The starting design is a 64-residue minibinder whose two helices lie across strands and neighboring loops of 3-hydroxybutyryl-CoA dehydratase from Pseudomonadota.

Target sequence: MAREHMVSSFQAAAKSGNYDERPMLPADVDLQFHLSRNNRPQPFWLICEHDTVITTLSGEGTVEFKDAPVLRHTYETGDYIYVPAGTPSRIIPKKRSVQYRYKAAEAGLEGVAWYCEKCGCQLYREVWDTADELSQAAYFRITRKFNDNSNQRKCRSCGKLHPKADLKGIRWDKVVNELPQHLSRS

Starting binder sequence: DDYYHYSLRGMISMTKRLLKSVRKLIESDSTSEEDKEEYRFIESFLEFFLEDLEADLRELEESQ

Co-folded model of the target and the binder:
């Protein structure tokens, strides 16, 4: 496992991209600690079956929430944000941010969702089991499907067409290829 | 308020669990020295955040 980490902490941070969610600990350790280097808005709203924590090593921005008593929380360097289980969240950096997310090691349900920018109605949501599919693989597959399917992007309530999610700088297909296959659980 | 208080306690608990796991990795003979350096960085990071979280919790409880 040591060599399969493949990079030192310094190199990992330098090579991390937007929402990579790169695991920094061996797969069988609870909790997991995932690294991303974010300079664009998260291209979807993320939903996890378990509680997560977003910590910010450097940067600033906002995390937005759906279906929660607090709808947004600003962050800066050194800040931490609690995301309760089942709460859709979206990171929106103002500056390049190096961020970690605490993740459960136990396989479970994750989902991604989009909401109409005009009226807030849910446009599309898809859920998968991380026992069956790596999070980064699901992120890539579902977001491409959303981008290619105008019916999923069209608001049923007001008719507004959601823009395609911006995948510039997203490297999920590369991250998946770099993870050991025998450690397919997230 | 009650939500923030609960959130702080949850984050402290999760950070402590992470720290426990990271410390075990550092102490393990099966962990390479290269990986131990990585885990020591993570340990320092989590210790720094745990200190901040616990200070925030103390401040919150003192204001109530």
């Amino acid at each position: 496992m040591a060599r399969e980490h493949m990079v030192s902490s310094f190199q990992a941070a330098a090579k991390s991209g937007n929402y990579d969610e790169r695991p920094m600990l061996p797969a069988d350790v609870d909790l997991q600690f995932h690294l991303s280097r974010n300079n664009r808005p998260q291209p979807f709203w993320l939903i996890c079956e378990h509680d997560t924590v977003i910590t910010t090593l450097s940067g600033e921005g906002t995390v937005e929430f759906k279906d929660a008593p607090v709808l947004r929380h600003t962050y800066e360097t050194g800040d931490y944000i609690y995301v309760p289980a089942g709460t859709p969240s979206r990171i929106i950096p103002k500056k390049r941010s190096v961020q970690y997310r605490y993740k459960a090691a136990e396989a479970g349900l994750e989902g991604v969702a989009w909401y109409c920018e005009k009226c807030g109605c849910q446009l599309y949501r898809e859920v998968w089991d991380t026992a069956d599919e790596l999070s980064q693989a699901a992120y890539f597959r579902i977001t491409r499907k959303f981008n290619d399917n105008s019916n999923q992007r069209k608001c049923r309530s007001c008719g507004k067409l959601h823009p395609k999610a911006d995948l510039k700088g997203i490297r999920w297909d590369k991250v998946v290829n770099e993870l050991p296959q025998h450690l397919s659980r997230s | 308020d009650d939500y923030y208080h609960y959130s702080l306690r949850g984050m402290i608990s999760m950070t402590k669990r992470l720290l426990k796991s990271v410390r075990k990795l550092i102490e393990s003979d099966s962990t390479s020295e290269e990986d131990k350096e990585e885990y020591r960085f993570i340990e320092s990071f989590l210790e720094f955040f745990l200190e901040d979280l616990e200070a925030d919790l103390r401040e919150l409880e003192e204001s109530q």

The structures are models, and every effect on binding is calculated from them, not measured in the laboratory.

On the binder's first helix, M11, M14 and L18 cover a largely nonpolar surface that includes target L31, F33, V53, Y80, Y82 and Y102. Binder T15 hydrogen-bonds to target Y102, and binder R17 forms a salt bridge with target D30. On the second helix, I42, F45 and L46 gather around target F33, while F49, L53 and D56 line up along target Y80. Each step makes a substitution in the parent, the best design up to that point.

The first step, L18→V in the binder's first helix, makes computed binding go down sharply. Leucine reaches target L31, F33 and Y102, whereas the shorter valine keeps only L31. Binder F45 also loses target T55, although binder F41 picks up target S8. In this parent, the smaller side chain appears to leave the aromatic part of the site poorly covered.

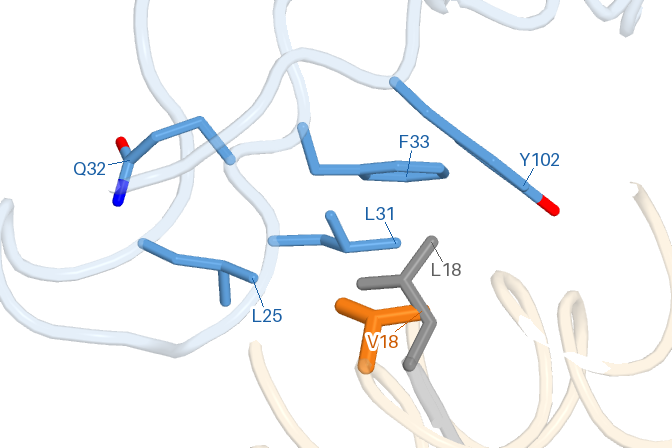
Binder L18→V near target L31, F33 and Y102, with the old side chain in gray, the new one in orange and target residues in blue. Each close-up shows one of several predicted models, with close polar atoms joined by dashes; only those that persist from model to model count as bonds in the text.

With L53→M, in the second helix, predicted affinity is higher. Both side chains rest against target Y80, and the only other change is that binder Y3 loses target P84. Methionine may settle more comfortably against the ring, but the contacts themselves do not explain the gain. This variant becomes the parent.

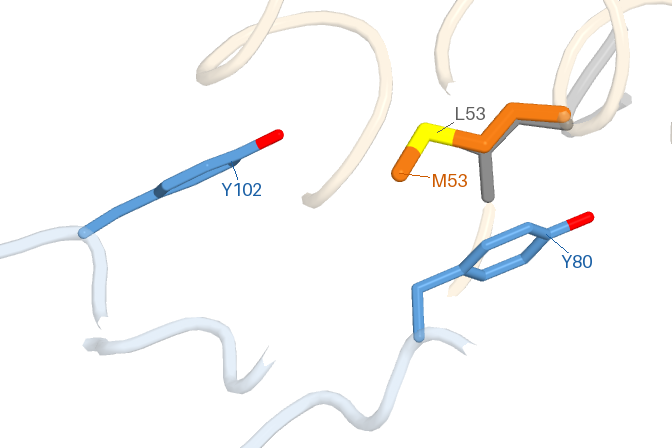
Binder L53→M beside target Y80 and Y102.

F49→I, a turn earlier in the same helix, gives a better predicted binder. Phenylalanine touches target T55, G78 and Y80; isoleucine keeps the latter two, and neighboring binder F45 gains target T56. Farther away, binder S21 loses its hydrogen bond to the backbone of target D30, binder L25 loses target V29, and binder Y39 loses target P26. Such scattered changes suggest that a more compact side chain lets the helices reseat slightly, with a fit that outweighs the lost contacts. The parent now carries both I49 and M53.

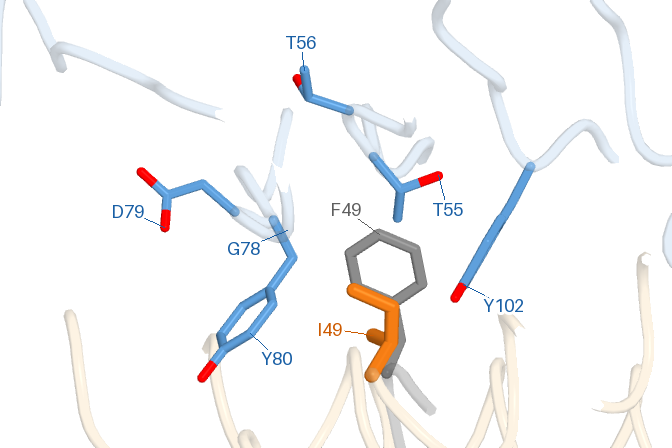
Binder F49→I among target T55, T56, G78 and Y80.

Predicted affinity is far lower after Y39→R, near the start of the second helix. The parent's tyrosine lies against target L25, in a nonpolar stretch of loop. The variant cannot be placed reliably on the target, so its contacts are unknown. A flexible, charged side chain may be a poor replacement for a ring there, or the tyrosine may help hold the binder's own shape. Y39 stays.

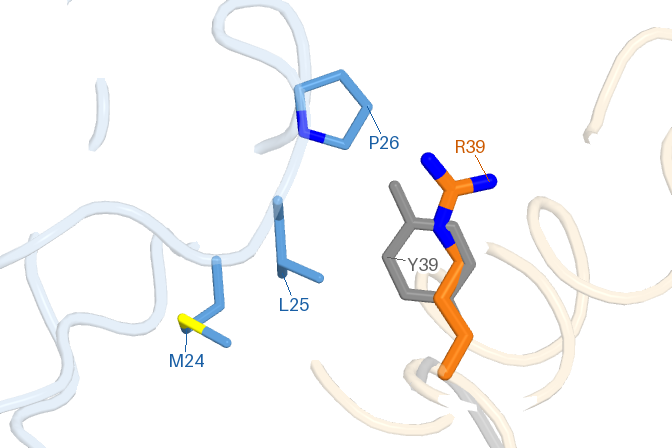
Binder Y39→R, overlaid on the parent's pose, near target M24, L25 and P26.

S7→E, early in the first helix, leaves computed binding essentially unchanged. Glutamate meets target Y82 as serine does, while binder Y3 loses target V70. The new charge finds no salt-bridge partner, and the parent keeps its serine.

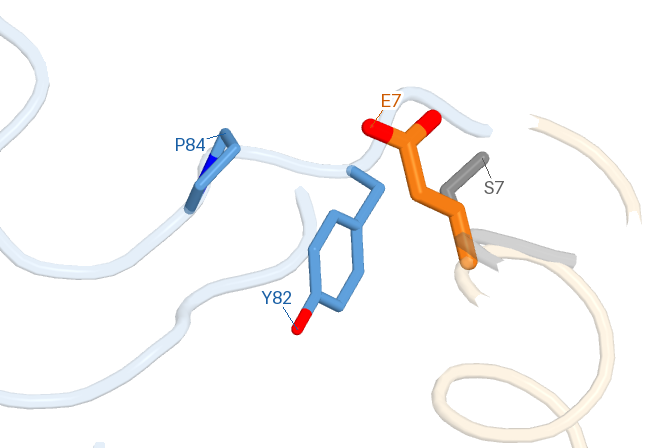
Binder S7→E beside target Y82 and P84.

L18→V, now made in the parent carrying I49 and M53, gives about the same predicted affinity. This time valine retains target L31, F33 and Y102, just as leucine does. Binder D52 gains a hydrogen bond to target Y80, and binder F45 loses target F33. The contrast with the first step suggests that the length needed at position 18 depends on how the rest of the binder sits. Leucine, which reaches the aromatic residues in both settings, remains.

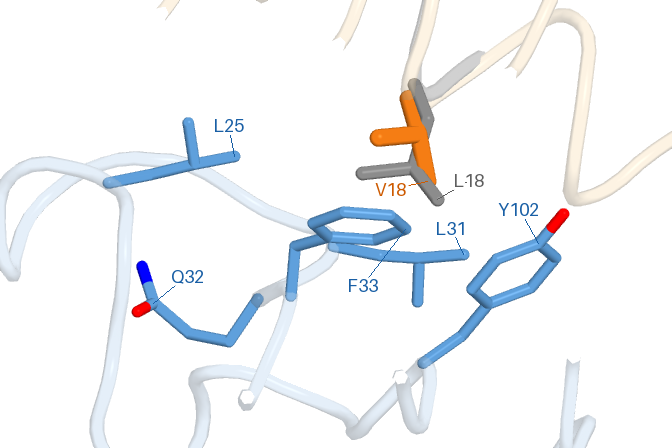
Binder L18→V in the parent carrying I49 and M53, near target L31, F33 and Y102.

Computed binding holds steady with G10→T in the first helix. Glycine has no consistent contact with the target, and threonine adds one with target Y82. Binder S7, M11 and M14 already surround that ring, so further coverage may be worth little. The substitution is not kept.

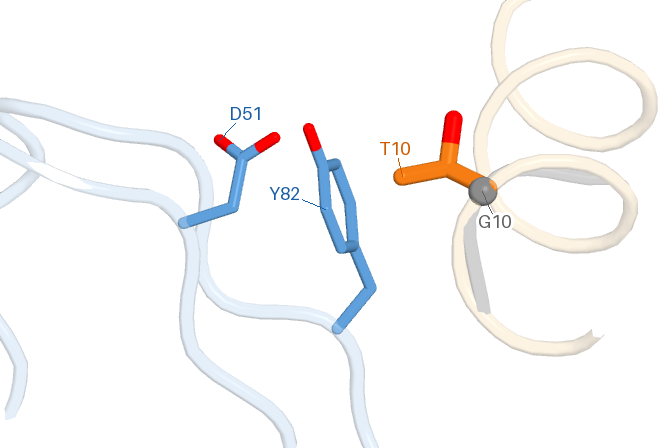
Binder G10→T near target D51 and Y82.

L8→Y, also in the first helix, is neither a better nor a poorer predicted binder. Leucine only grazes target Y80, and the larger tyrosine does no more. Binder Y3 gains target H73, and binder S21 recovers its hydrogen bond to the backbone of target D30, without a net benefit. L8 stays.

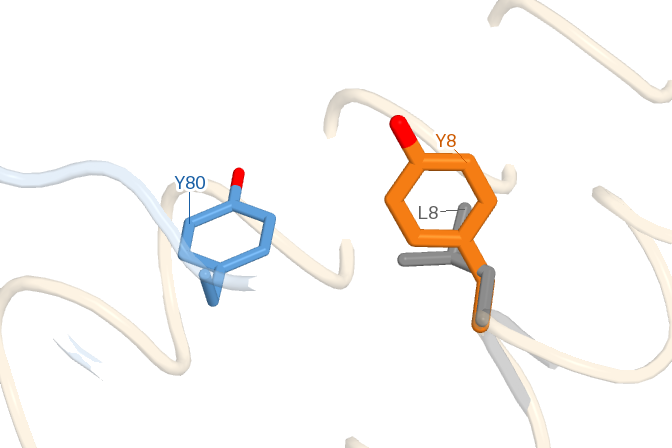
Binder L8→Y beside target Y80.

At the start of the second helix, E38→H has no appreciable effect on predicted affinity. Glutamate hydrogen-bonds to target S8 and S9 and leans on target M24. Histidine gives these up and sits against target S9 and F10 instead. Either arrangement seems acceptable at this edge of the site, and the parent is unchanged.

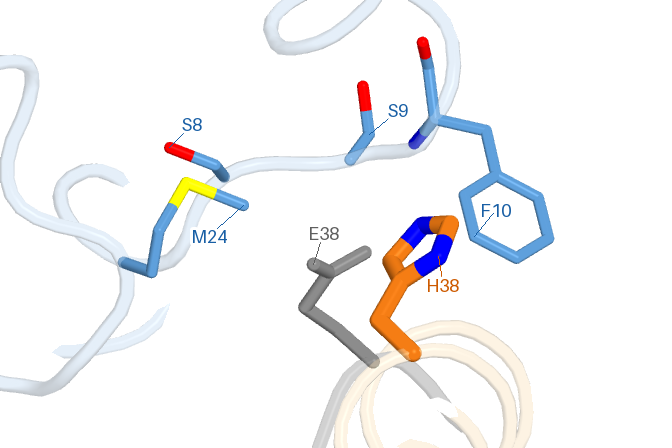
Binder E38→H among target S8, S9, F10 and M24.

M53→Q leaves computed binding about level. Glutamine, similar in length but polar, still lies against target Y80. Binder L8 gains target Y80 and binder E38 settles closer against target S9, but binder Y3 loses target P69 and V70, and binder M11 loses target I81. Binder E37 also comes near the like-charged target E4. Position 53 apparently need not be strictly hydrophobic, though methionine is retained.

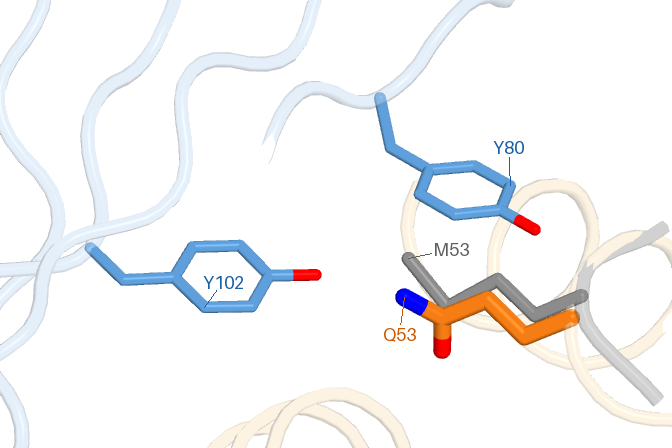
Binder M53→Q beside target Y80 and Y102.

Predicted affinity is much the same with S7→Y. Tyrosine keeps serine's contact with target Y82 and extends to target P84. Small, acidic and aromatic side chains all fare alike here, which suggests a permissive position on the rim. S7 remains.

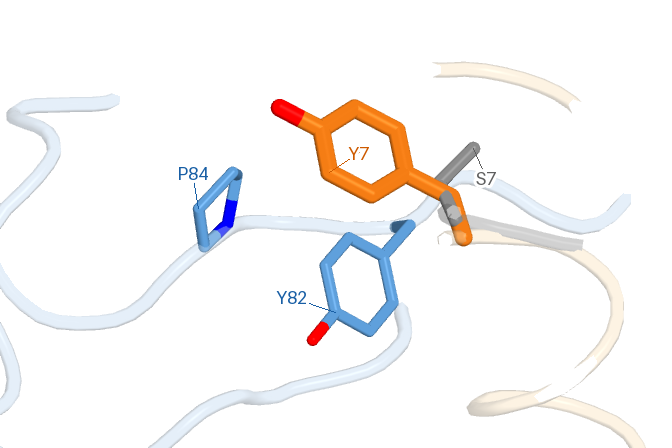
Binder S7→Y beside target Y82 and P84.

S30→E, in the loop joining the binder's helices, makes no real difference to computed binding. Neither residue has a lasting contact with the target, so the added charge probably just faces solvent. It is not adopted.

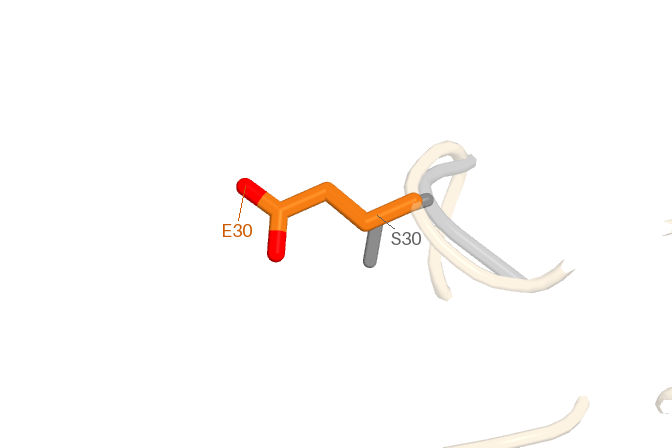
Binder S30→E, with no target residue close enough to be drawn.

F48→L, in the second helix, gives an equivalent predicted binder. Phenylalanine merely brushes target G78, and leucine makes no regular contact. Unlike its neighbor at position 49, this residue seems to lie mostly outside the interface. The parent keeps F48.

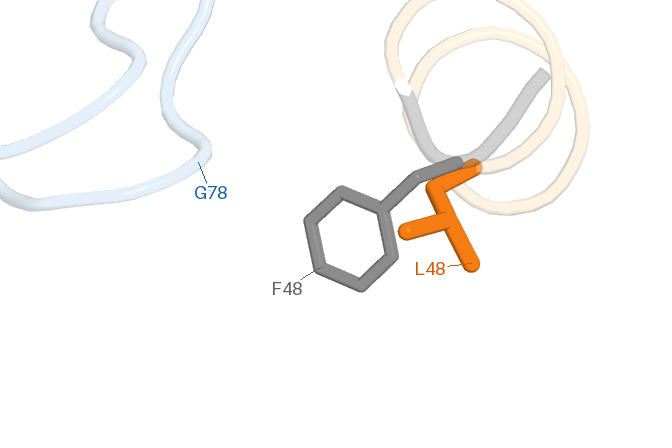
Binder F48→L near target G78.

With M53→I, predicted affinity again stays about where it is. Isoleucine maintains the contact with target Y80. Binder L8 gains target Y80 and binder F48 gains target G78, while binder M11 loses target I81. Since both glutamine and branched isoleucine match methionine, neither sulfur nor an unbranched chain looks essential. The earlier gain over leucine, seen with F49 still present, remains unexplained, and M53 stays.

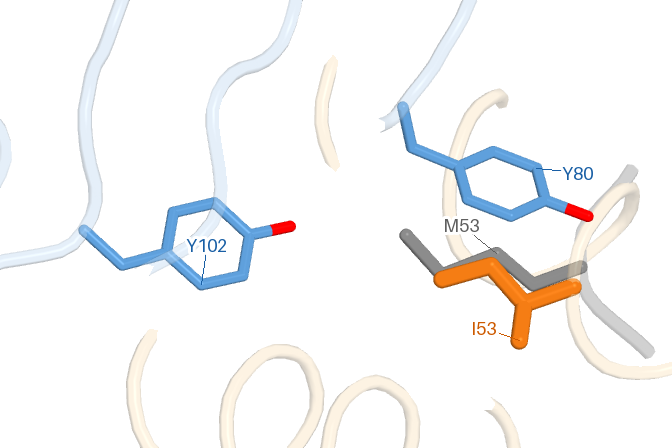
Binder M53→I beside target Y80 and Y102.

E38→T leaves computed binding roughly unchanged. The shorter threonine loses glutamate's hydrogen bonds to target S8 and S9 and only skims target S8 and M24. Binder E37 moves near target E4, another acidic residue. The lost bonds may be worth little because water can replace them, and the parent stands.

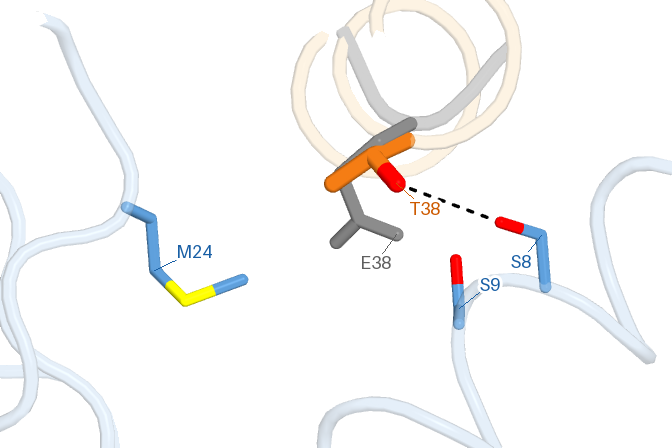
Binder E38→T near target S8, S9 and M24.

E38→V is likewise neutral for predicted affinity. Valine has no side-chain group for hydrogen bonding and makes only glancing contact with target S8 and M24. Together with histidine and threonine, it indicates that glutamate's bonds are dispensable in these models. E38 is retained.

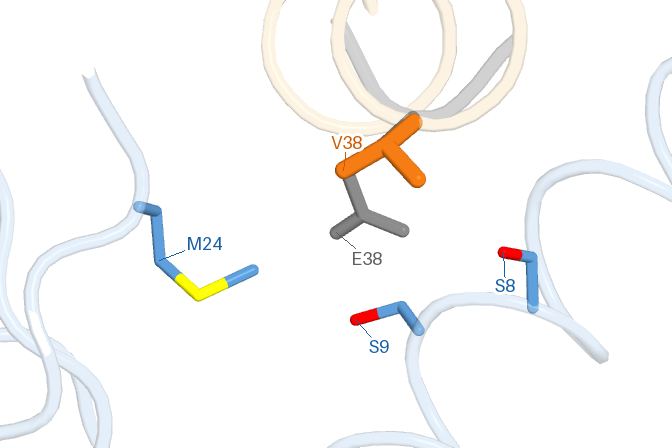
Binder E38→V near target S8, S9 and M24.

The best design overall carries L53→M and F49→I. It is a far better predicted binder than the starting design, and its interface is modelled with confidence.

Final binder sequence: DDYYHYSLRGMISMTKRLLKSVRKLIESDSTSEEDKEEYRFIESFLEFILEDMEADLRELEESQ

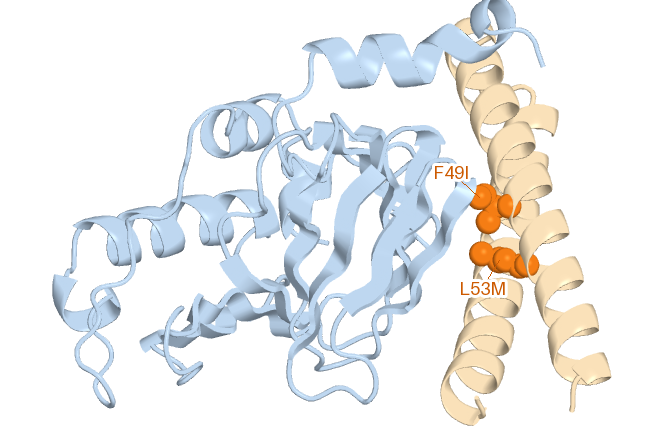
The whole final complex, with the target in pale blue, the binder in pale orange and the side chains that differ from the start as orange spheres.

Against this target, the predictions favor continuous nonpolar coverage of target F33, Y80, Y82 and Y102 and the residues around them. Binder M11, M14, L18, I42, F45 and L46 supply most of it, supported by polar links from binder T15 to target Y102, binder R17 to target D30, and binder D52 and D56 to target Y80. Apart from L18, these positions are never varied, so their roles are inferred from the structure.

Beside target G78 and Y80, the predictions prefer compact isoleucine to phenylalanine at binder position 49. Position 53 does well with methionine against target Y80, and glutamine or isoleucine serves about equally. Leucine is the safer choice at 18, where valine's cost depends on the parent. Tyrosine is worth keeping at 39, against target L25, and arginine is best avoided there. Binder positions 7, 8, 10, 30, 38 and 48 tolerate the substitutions tried, but added bulk, charge or contacts at these peripheral sites bring no predicted gain.